# Mutating a nanobody against an antibiotic biosynthesis monooxygenase

The target was an antibiotic biosynthesis monooxygenase from Gammaproteobacteria.

Target sequence: MMISVFAVMIAKAGKKQQVLEIARANLNTVRAEQGCHEYRLVEDASDAGAFQKKLGEESFAFIEQWESMVALEAHLTTPHMQAYAKNTKDLLEDSAIYVMQSAD

Starting nanobody (the binder), with both chains numbered sequentially: QVQLQESGGGLVQAGGSLRLSCAASGSTSSSIFDGWYRQAPGKQRELLASINTSGKTRYADSVKDRFTISRDNAKNTVYLQINSLKPEDTAVYYCNSGQLEGPFYYDVYWGQGTQVTVSS

Modelled complex:
Amino acid sequence: MMISVFAVMIAKAGKKQQVLEIARANLNTVRAEQGCHEYRLVEDASDAGAFQKKLGEESFAFIEQWESMVALEAHLTTPHMQAYAKNTKDLLEDSAIYVMQSAD
Amino acid sequence: QVQLQESGGGLVQAGGSLRLSCAASGSTSSSIFDGWYRQAPGKQRELLASINTSGKTRYADSVKDRFTISRDNAKNTVYLQINSLKPEDTAVYYCNSGQLEGPFYYDVYWGQGTQVTVSS
């Protein structure tokens, strides 16, 4: 069953671009993982109007699609994700990870 | 600080079975998942099975009918029963444990590995 992930990262004040640099450097490596169908960085769109709920000025998110929960679990134990976690832990204030499946 | 030690590997004929053990020492109260992986020469390490804190198990499709993960919390040990072994199951088998290290991140600890060799 395909697994969707929306992972919001909330950086400490002034640290968002440092976290994004580390995250960008990891994108191609994650996209090459077995079972990765989508792995993208997103942030608040400018000029989206009054209905937009903002992630926040120091926030961004990952949009992910994984072939299965096993694929997602394997992703979490890769050396490049451990390096990402280690290199960003002191730059992040909070995170919110949503793991979702089809509701169709 | 968690240390993991695999045991139970060895040489077995095709169709045989082994029970691998992963004994944990140190602080394990923060464990959020445990898993078994294997790595054959020249191949990437692959996740075979995992078990979370609530006891939910998951398996790779390639092994789900032959392998069973279980945990004995009193012994701090995770087992992998590997049945109906084939020569292509020959690999070094590793266990790991994800340990919560802060509110939003975890570290992963790995054992040293145990060799499983399946002869035809």

All structures here were modelled, and all effects on binding were predicted from those models rather than measured.

## Trial 1: Asn96Phe and Tyr106Phe

In the binder's CDR3, Asn96 only grazed target Thr77, while Tyr106 packed on target Leu76 and hydrogen-bonded to its backbone. Following both mutations, the complex showed greatly improved predicted binding, and this variant became the current lead.

Phe96 packed on Thr77, and Phe106 stayed against Leu76 without the hydrogen bond. Binder Phe33 gained contact with target Glu73 and Leu76, and binder Phe104 with target Lys89. Fuller nonpolar coverage of this helix probably helped, although the trial did not separate the two mutations.

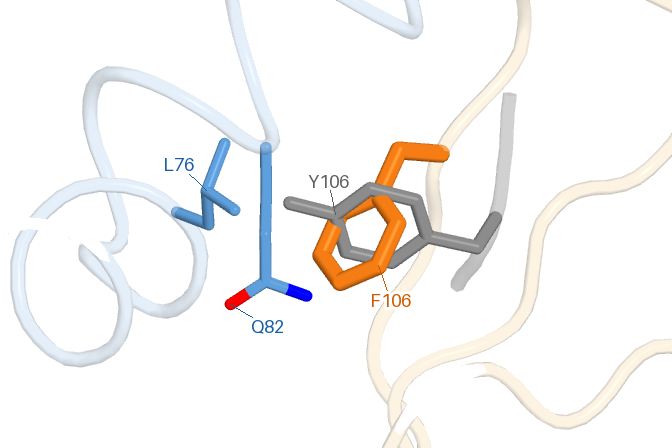
Tyr106Phe beside target Leu76 and Gln82, with the old side chain in gray, the new one in orange and target residues in blue. In every panel, a dashed line is a polar contact in that particular model; the text counts only contacts that most of the models share.

## Trial 2: Arg58Phe and Tyr105Glu

Arg58 in CDR2 touched target Met69 and formed a salt bridge with target Glu73. Tyr105 in CDR3 lay against target Ala85 and Lys89. With these mutations, the binder was expected to bind less tightly than the current lead, and neither was kept.

Phe58 retained only the Met69 contact. Glu105 formed a salt bridge with Lys89 but left Ala85, and binder Phe104 lost Lys89. The new charge pair may have been too exposed to water to offset those losses.

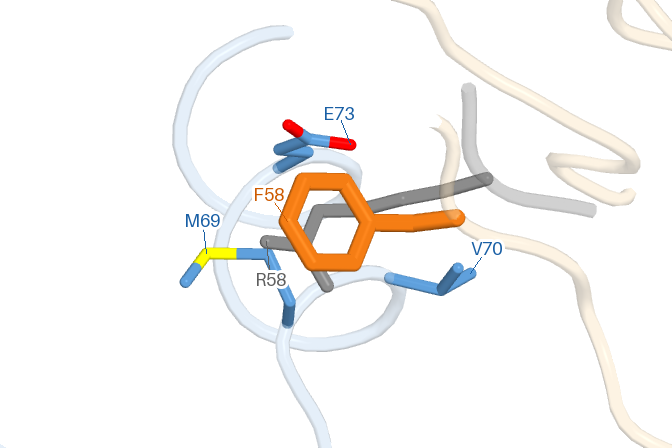
Arg58Phe with target Met69, Val70 and Glu73.

## Trial 3: Val108Ser

Val108 in CDR3 packed on target Thr77 and Gln82, and its backbone hydrogen-bonded to Gln82. This mutation sent predicted binding sharply down against the current lead and was dropped.

Ser108 kept the backbone bond and added another hydrogen bond to Gln82, as did binder Asp107, but the packing at position 108 was gone. Polar groups must give up water to bond with each other, so the new bonds probably repaid little of the lost nonpolar contact.

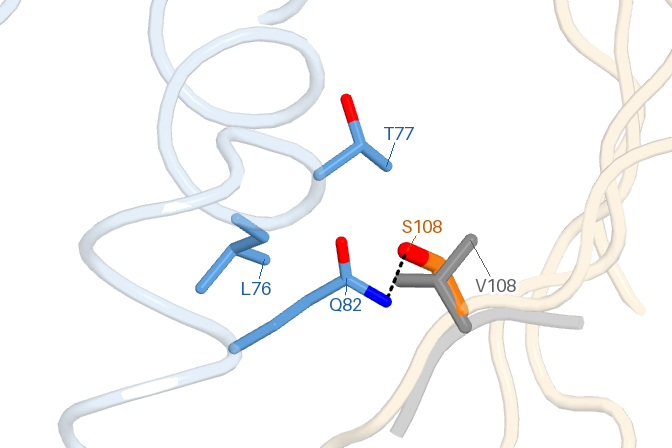
Val108Ser with target Leu76, Thr77 and Gln82.

## Trial 4: Gly98Phe

Gly98 in CDR3 had no consistent contact with the target. Following Gly98Phe, the modelled complex showed improved binding, and the variant became the current lead.

The new ring packed on target Leu76, while binder Phe106 moved off that residue. Binder Asp107 gained a hydrogen bond to target Gln82, and binder Phe104 lost target Lys89. Phe98 plausibly covered the hydrophobic leucine more effectively, and replacing glycine may also have stiffened the loop.

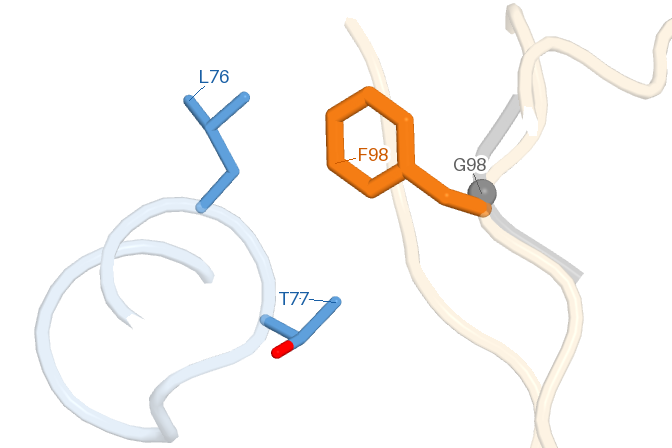
Gly98Phe with target Leu76 and Thr77.

## Trial 5: Ser50Thr and Val108Ile

Ser50 in CDR2 hydrogen-bonded to target Glu73, and Val108 still rested on target Thr77 and Gln82. With both mutations, the binder was expected to bind about as tightly as before, so the current lead stayed.

Thr50 preserved the hydrogen bond and added packing on Glu73. Ile108 packed on the same residues as valine but lost the backbone bond to Gln82. Each mutation added one carbon while conserving side-chain chemistry, which may explain the tolerance.

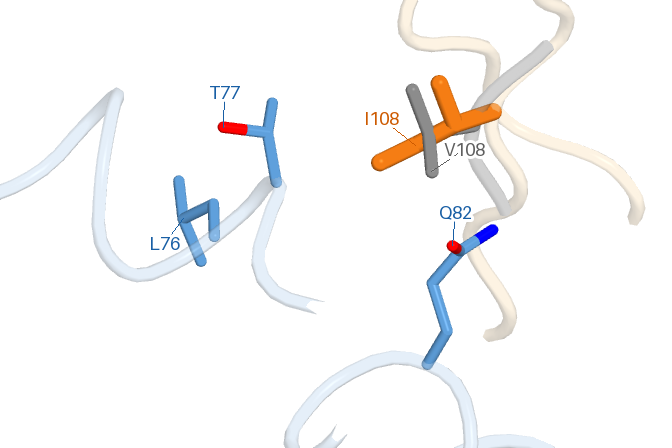
Val108Ile with target Leu76, Thr77 and Gln82.

## Trial 6: Phe104Tyr

Phe104 in CDR3 lay across target Leu92, Glu93 and Asp94, where a loop runs into a strand. The mutation left predicted binding essentially flat against the current lead and was not adopted.

Tyr104 packed on Glu93 and Asp94 but no longer on Leu92. The ring apparently did the useful work, as the added hydroxyl found no hydrogen-bond partner on the target.

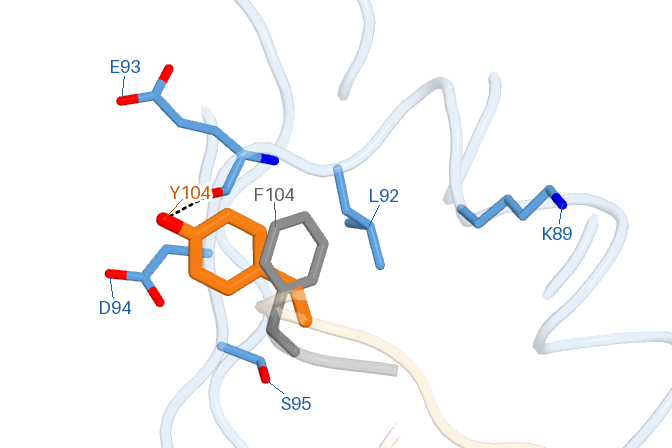
Phe104Tyr with target Lys89 and Leu92 through Ser95.

## Trial 7: Ser50Arg and Tyr59Thr

In CDR2, Ser50 offered its hydroxyl to target Glu73, while Tyr59 only brushed target Val70. Following these mutations, the complex showed severely impaired predicted binding, and the pair was discarded.

The binder could not be placed reliably, so no new contacts could be read. Arginine complements glutamate in charge, but may have been too long for a site that accommodated serine and threonine. Losing Tyr59 could also have disturbed the binder itself.

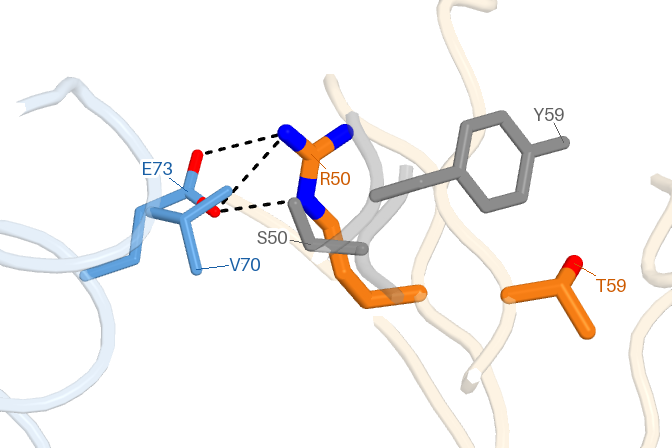
Ser50Arg and Tyr59Thr with target Val70 and Glu73.

## Trial 8: Arg58Lys and Asp107Tyr

Arg58 packed on target Met69 and Val70 and paired with target Glu73, while Asp107 in CDR3 hydrogen-bonded to target Gln82. With these mutations, the binder was expected to bind much less tightly, and the current lead was retained.

Lys58 kept the salt bridge and packed on Met69 and Glu73, though not Val70. Tyr107 made only glancing contact with Gln82. A bulky ring may have suited position 107 poorly, but these modest contact changes did not fully explain so large a drop.

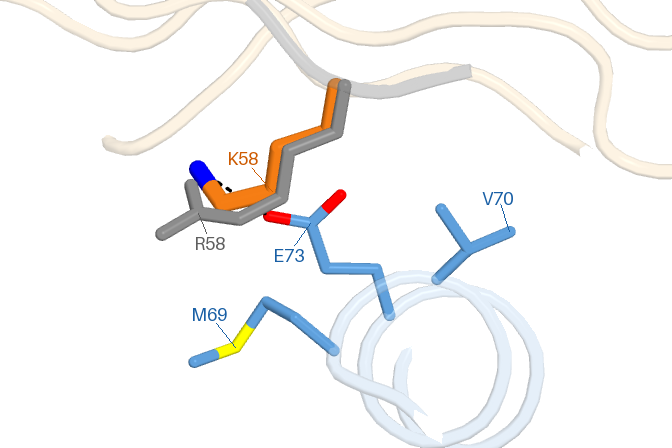
Arg58Lys with target Met69, Val70 and Glu73.

## Trial 9: Phe98Tyr and Phe106Leu

Within CDR3, Phe98 covered target Leu76, whereas Phe106 now only skimmed target Ala85. Together, the mutations left predicted binding level with the current lead, and neither was carried forward.

Tyr98 still packed on Leu76, and Leu106 lightly touched target Ala85 and Ile97. This suggested that either aromatic ring could serve at position 98, and that position 106 had become peripheral.

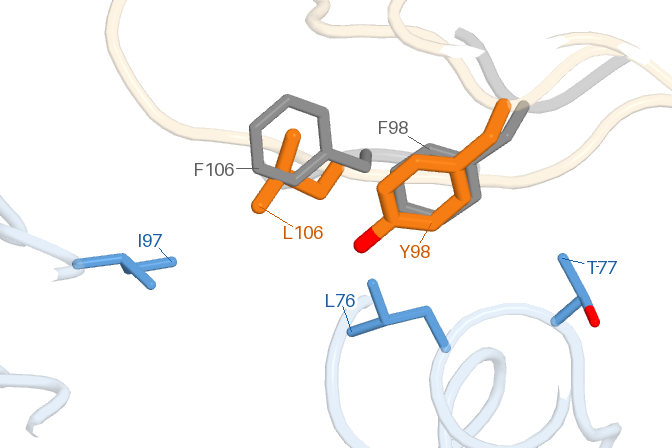
Phe98Tyr and Phe106Leu with target Leu76, Thr77 and Ile97.

## Trial 10: Ile32Val and Phe104Tyr

Ile32 in CDR1 made no lasting target contact, while Phe104 packed on target Leu92, Glu93 and Asp94. Following both mutations, the modelled complex showed practically unchanged binding, so the current lead stood.

Val32 likewise stayed clear of the target, and this time Tyr104 kept all of phenylalanine's partners. Conservative changes that preserved the contacts apparently offered little to gain or lose.

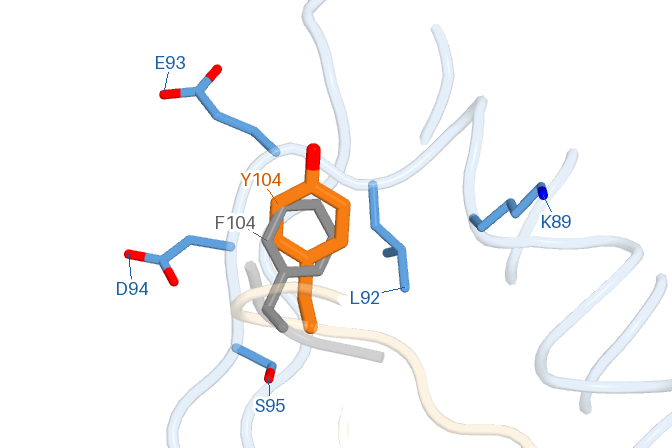
Phe104Tyr with target Lys89, Leu92, Glu93, Asp94 and Ser95.

## Trial 11: Arg58Leu and Phe96Trp

Arg58 spanned target Met69, Val70 and Glu73, and Phe96 sat against target Thr77. With these mutations, the binder was expected to bind far less tightly, and both were rejected.

Leu58 touched only Met69, giving up the salt bridge. Trp96 still reached Thr77, but binder Phe33 lost that residue and binder framework Leu47 lost Val70. The larger ring may have crowded its neighbours away from the helix, although its effect could not be separated from that of Leu58.

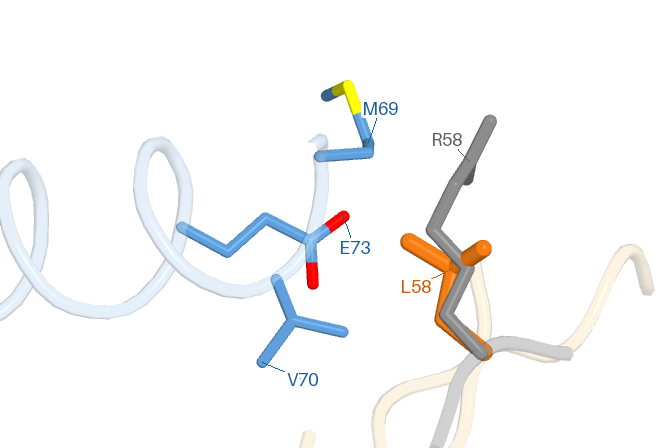
Arg58Leu with target Met69, Val70 and Glu73.

## Trial 12: Phe33Glu and Asp107Leu

Phe33 in CDR1 packed on target Glu73, Leu76 and Thr77, and Asp107 hydrogen-bonded to target Gln82. This pair took predicted binding steeply down from the current lead and was set aside.

No dependable binding pose emerged. Glu33 would have removed a central ring and put a negative charge near Glu73, a likely source of repulsion. Leu107 also lacked a side chain able to hydrogen-bond, so either mutation could have contributed.

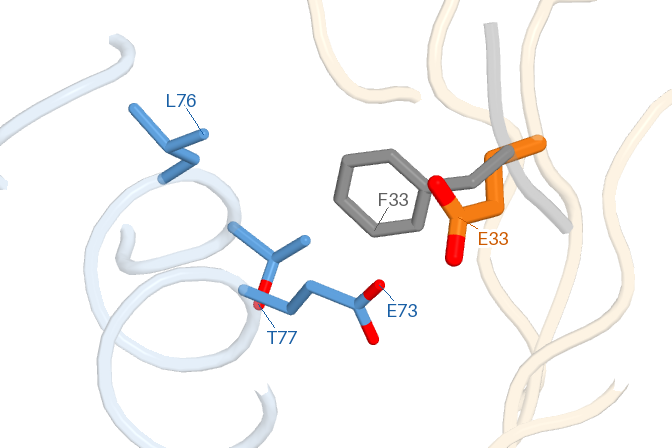
Phe33Glu with target Glu73, Leu76 and Thr77.

## Trial 13: Arg58His and Pro103Ser

Arg58 held its salt bridge to target Glu73 and packed on target Met69 and Val70. Pro103 in CDR3 had no persistent target contact. Following these mutations, the complex showed improved predicted binding, and both entered the current lead.

His58 touched only Met69. Ser103 hydrogen-bonded to target Asp94 and, through its backbone, to target Ser95. Binder Phe104 regained target Lys89, while binder Val108 lost its backbone bond to target Gln82. Unlike proline, serine has both a hydroxyl and a backbone NH, which plausibly helped anchor the loop to the strand. Neither mutation was tested alone, but the salt bridge appeared dispensable here.

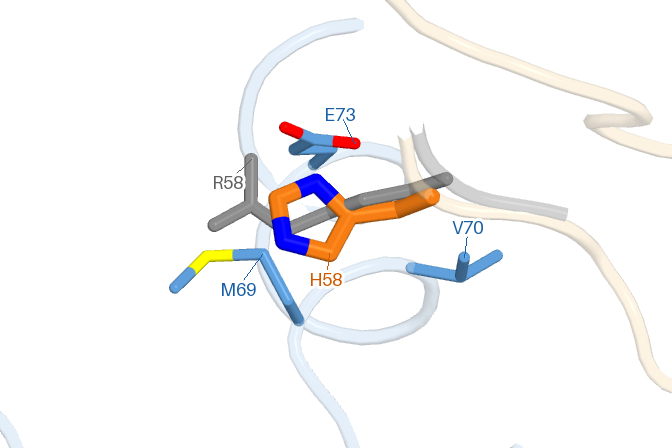
Arg58His with target Met69, Val70 and Glu73.

## Trial 14: Tyr59Ile and Val108Pro

Tyr59 made marginal contact with target Val70, and Val108 packed on target Thr77. With these mutations, the binder was expected to bind much more weakly, and the current lead was unchanged.

The model gave no trustworthy placement. Proline removes a backbone NH and restricts the chain, so it may have distorted CDR3. However, this was also the second Tyr59 replacement to accompany an uncertain pose, leaving the cause unresolved.

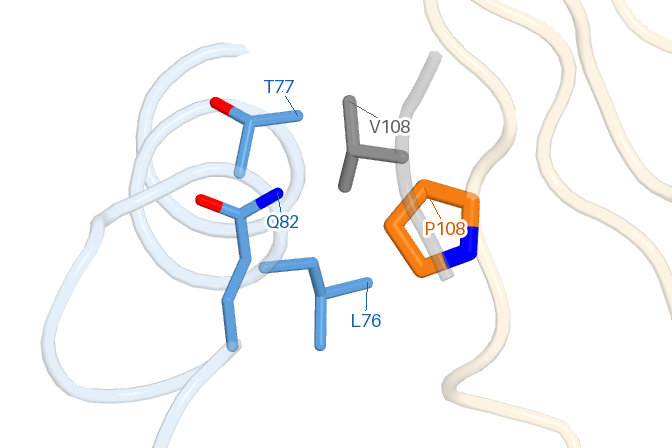
Val108Pro with target Leu76, Thr77 and Gln82.

## Trial 15: Phe98Leu and Tyr105Phe

Phe98 now packed on target Leu76 and Thr77, and Tyr105 on target Ala85 and Lys89. The two mutations lowered predicted binding relative to the current lead and were not kept.

Leu98 reached only Leu76, and Phe105 only Lys89. Binder Ser103 lost its hydrogen bonds to the target strand and binder Phe104 lost Lys89, although binder Val108 recovered its contacts with target Gln82. The smaller side chains may have let CDR3 shift away from the strand.

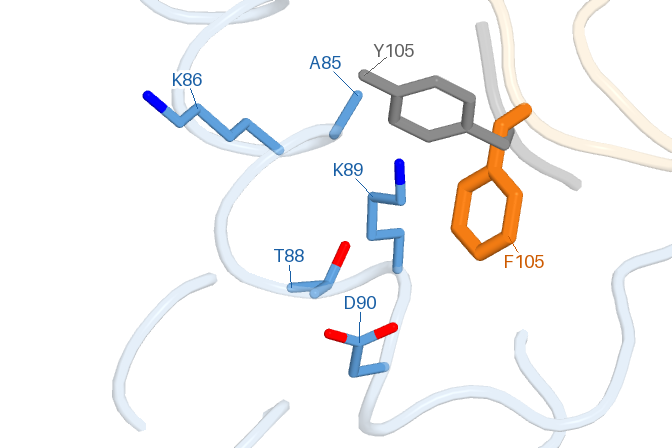
Tyr105Phe with target Ala85, Lys86, Thr88, Lys89 and Asp90.

## Trial 16: His58Asn

His58 packed only on target Met69. Following His58Asn, the modelled complex showed essentially unchanged binding, and histidine remained in the current lead.

Asn58 kept the Met69 contact, and binder Val108 regained its packing and backbone bond with target Gln82. Position 58 therefore seemed to need neither a ring nor a positive charge in this design.

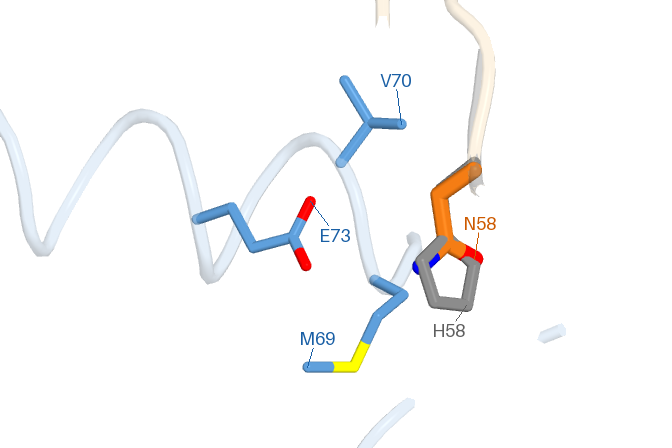
His58Asn with target Met69, Val70 and Glu73.

## Trial 17: Phe96Asn and Phe104Tyr

Phe96 packed on target Thr77, while Phe104 contacted target Lys89 and Leu92 through Ser95. With these mutations, the binder was expected to bind far less tightly, and the variant was dropped.

Its position on the target was uncertain. Because Phe104Tyr had been tolerated in an earlier lead, the return to Asn96 was the likelier cause. That fitted trial 1 and suggested that the ring against Thr77 was an important anchor.

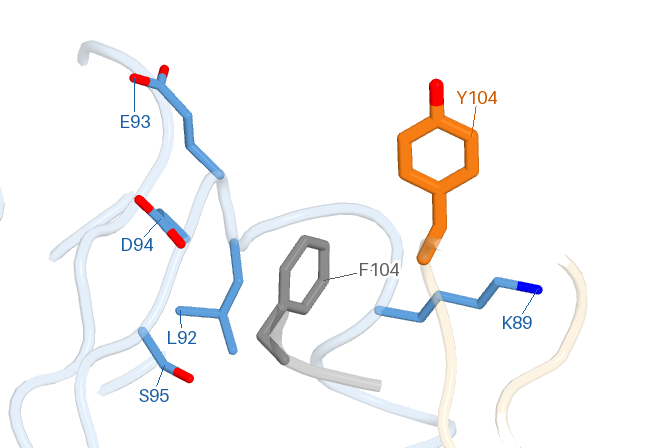
Phe104Tyr, with the variant laid onto the earlier design's pose, beside target Lys89 and Leu92 through Ser95.

## Trial 18: Tyr105Asn

Tyr105 rested on target Ala85 and Lys89. This mutation left predicted binding about even with the current lead, which was retained.

Asn105 only grazed Lys89, and binder Asp107 lost its hydrogen bond to target Gln82. Meanwhile, binder Ser103 gained packing on target Ser95 and a hydrogen bond to its backbone, and binder Val108 packed on Gln82. These gains may have compensated, or the tyrosine may simply have contributed little.

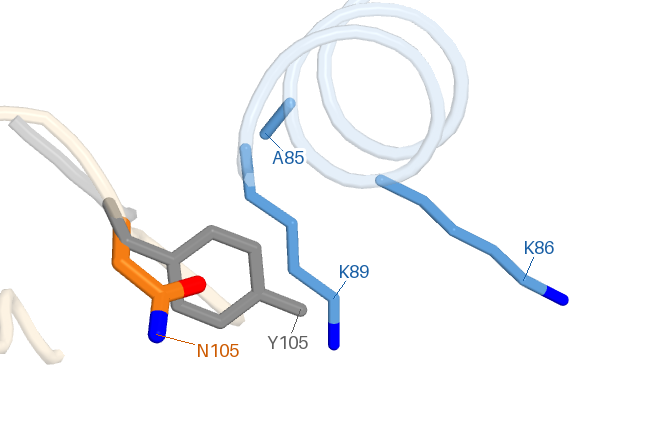
Tyr105Asn with target Ala85, Lys86 and Lys89.

## What the predictions favored

The best design came from trial 13 and carried Arg58His, Asn96Phe, Gly98Phe, Pro103Ser and Tyr106Phe. Its interface was modelled with confidence, and its predicted binding was far better than that of the starting nanobody.

Final sequence: QVQLQESGGGLVQAGGSLRLSCAASGSTSSSIFDGWYRQAPGKQRELLASINTSGKTHYADSVKDRFTISRDNAKNTVYLQINSLKPEDTAVYYCFSFQLEGSFYFDVYWGQGTQVTVSS

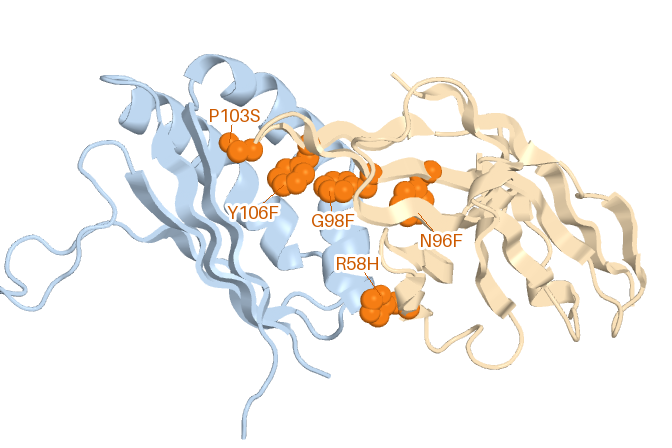
The whole final complex, with the target in pale blue, the binder in pale orange and the side chains that differ from the start as orange spheres.

Above all, the predictions favored nonpolar packing around target Leu76 and Thr77. The binder supplied this with phenylalanines at 33 and 96, phenylalanine or tyrosine at 98, and valine or isoleucine at 108. Its framework completed the site: Tyr37 hydrogen-bonded to target Thr77, Arg45 bonded to that residue's backbone and packed on target Pro79, and Leu47 covered target Val70, Glu73 and Ala74.

Around that core, the favored designs offered a small hydroxyl side chain at binder position 50 for target Glu73, and histidine or asparagine at 58 beside target Met69. Along target Leu92 through Ser95, they paired a hydrogen-bonding serine at binder position 103 with an aromatic ring at 104. Binder positions 32, 105 and 106 tolerated some change.

The clearest thing to avoid was trading the packing at binder position 108 for hydrogen bonds, as serine did. Paired mutations also cautioned, less conclusively, against glutamate at 33, arginine at 50, asparagine or tryptophan at 96, leucine at 98, proline at 108, and replacing Tyr59 or Asp107. A salt bridge, whether kept or newly made, did not ensure better predicted binding.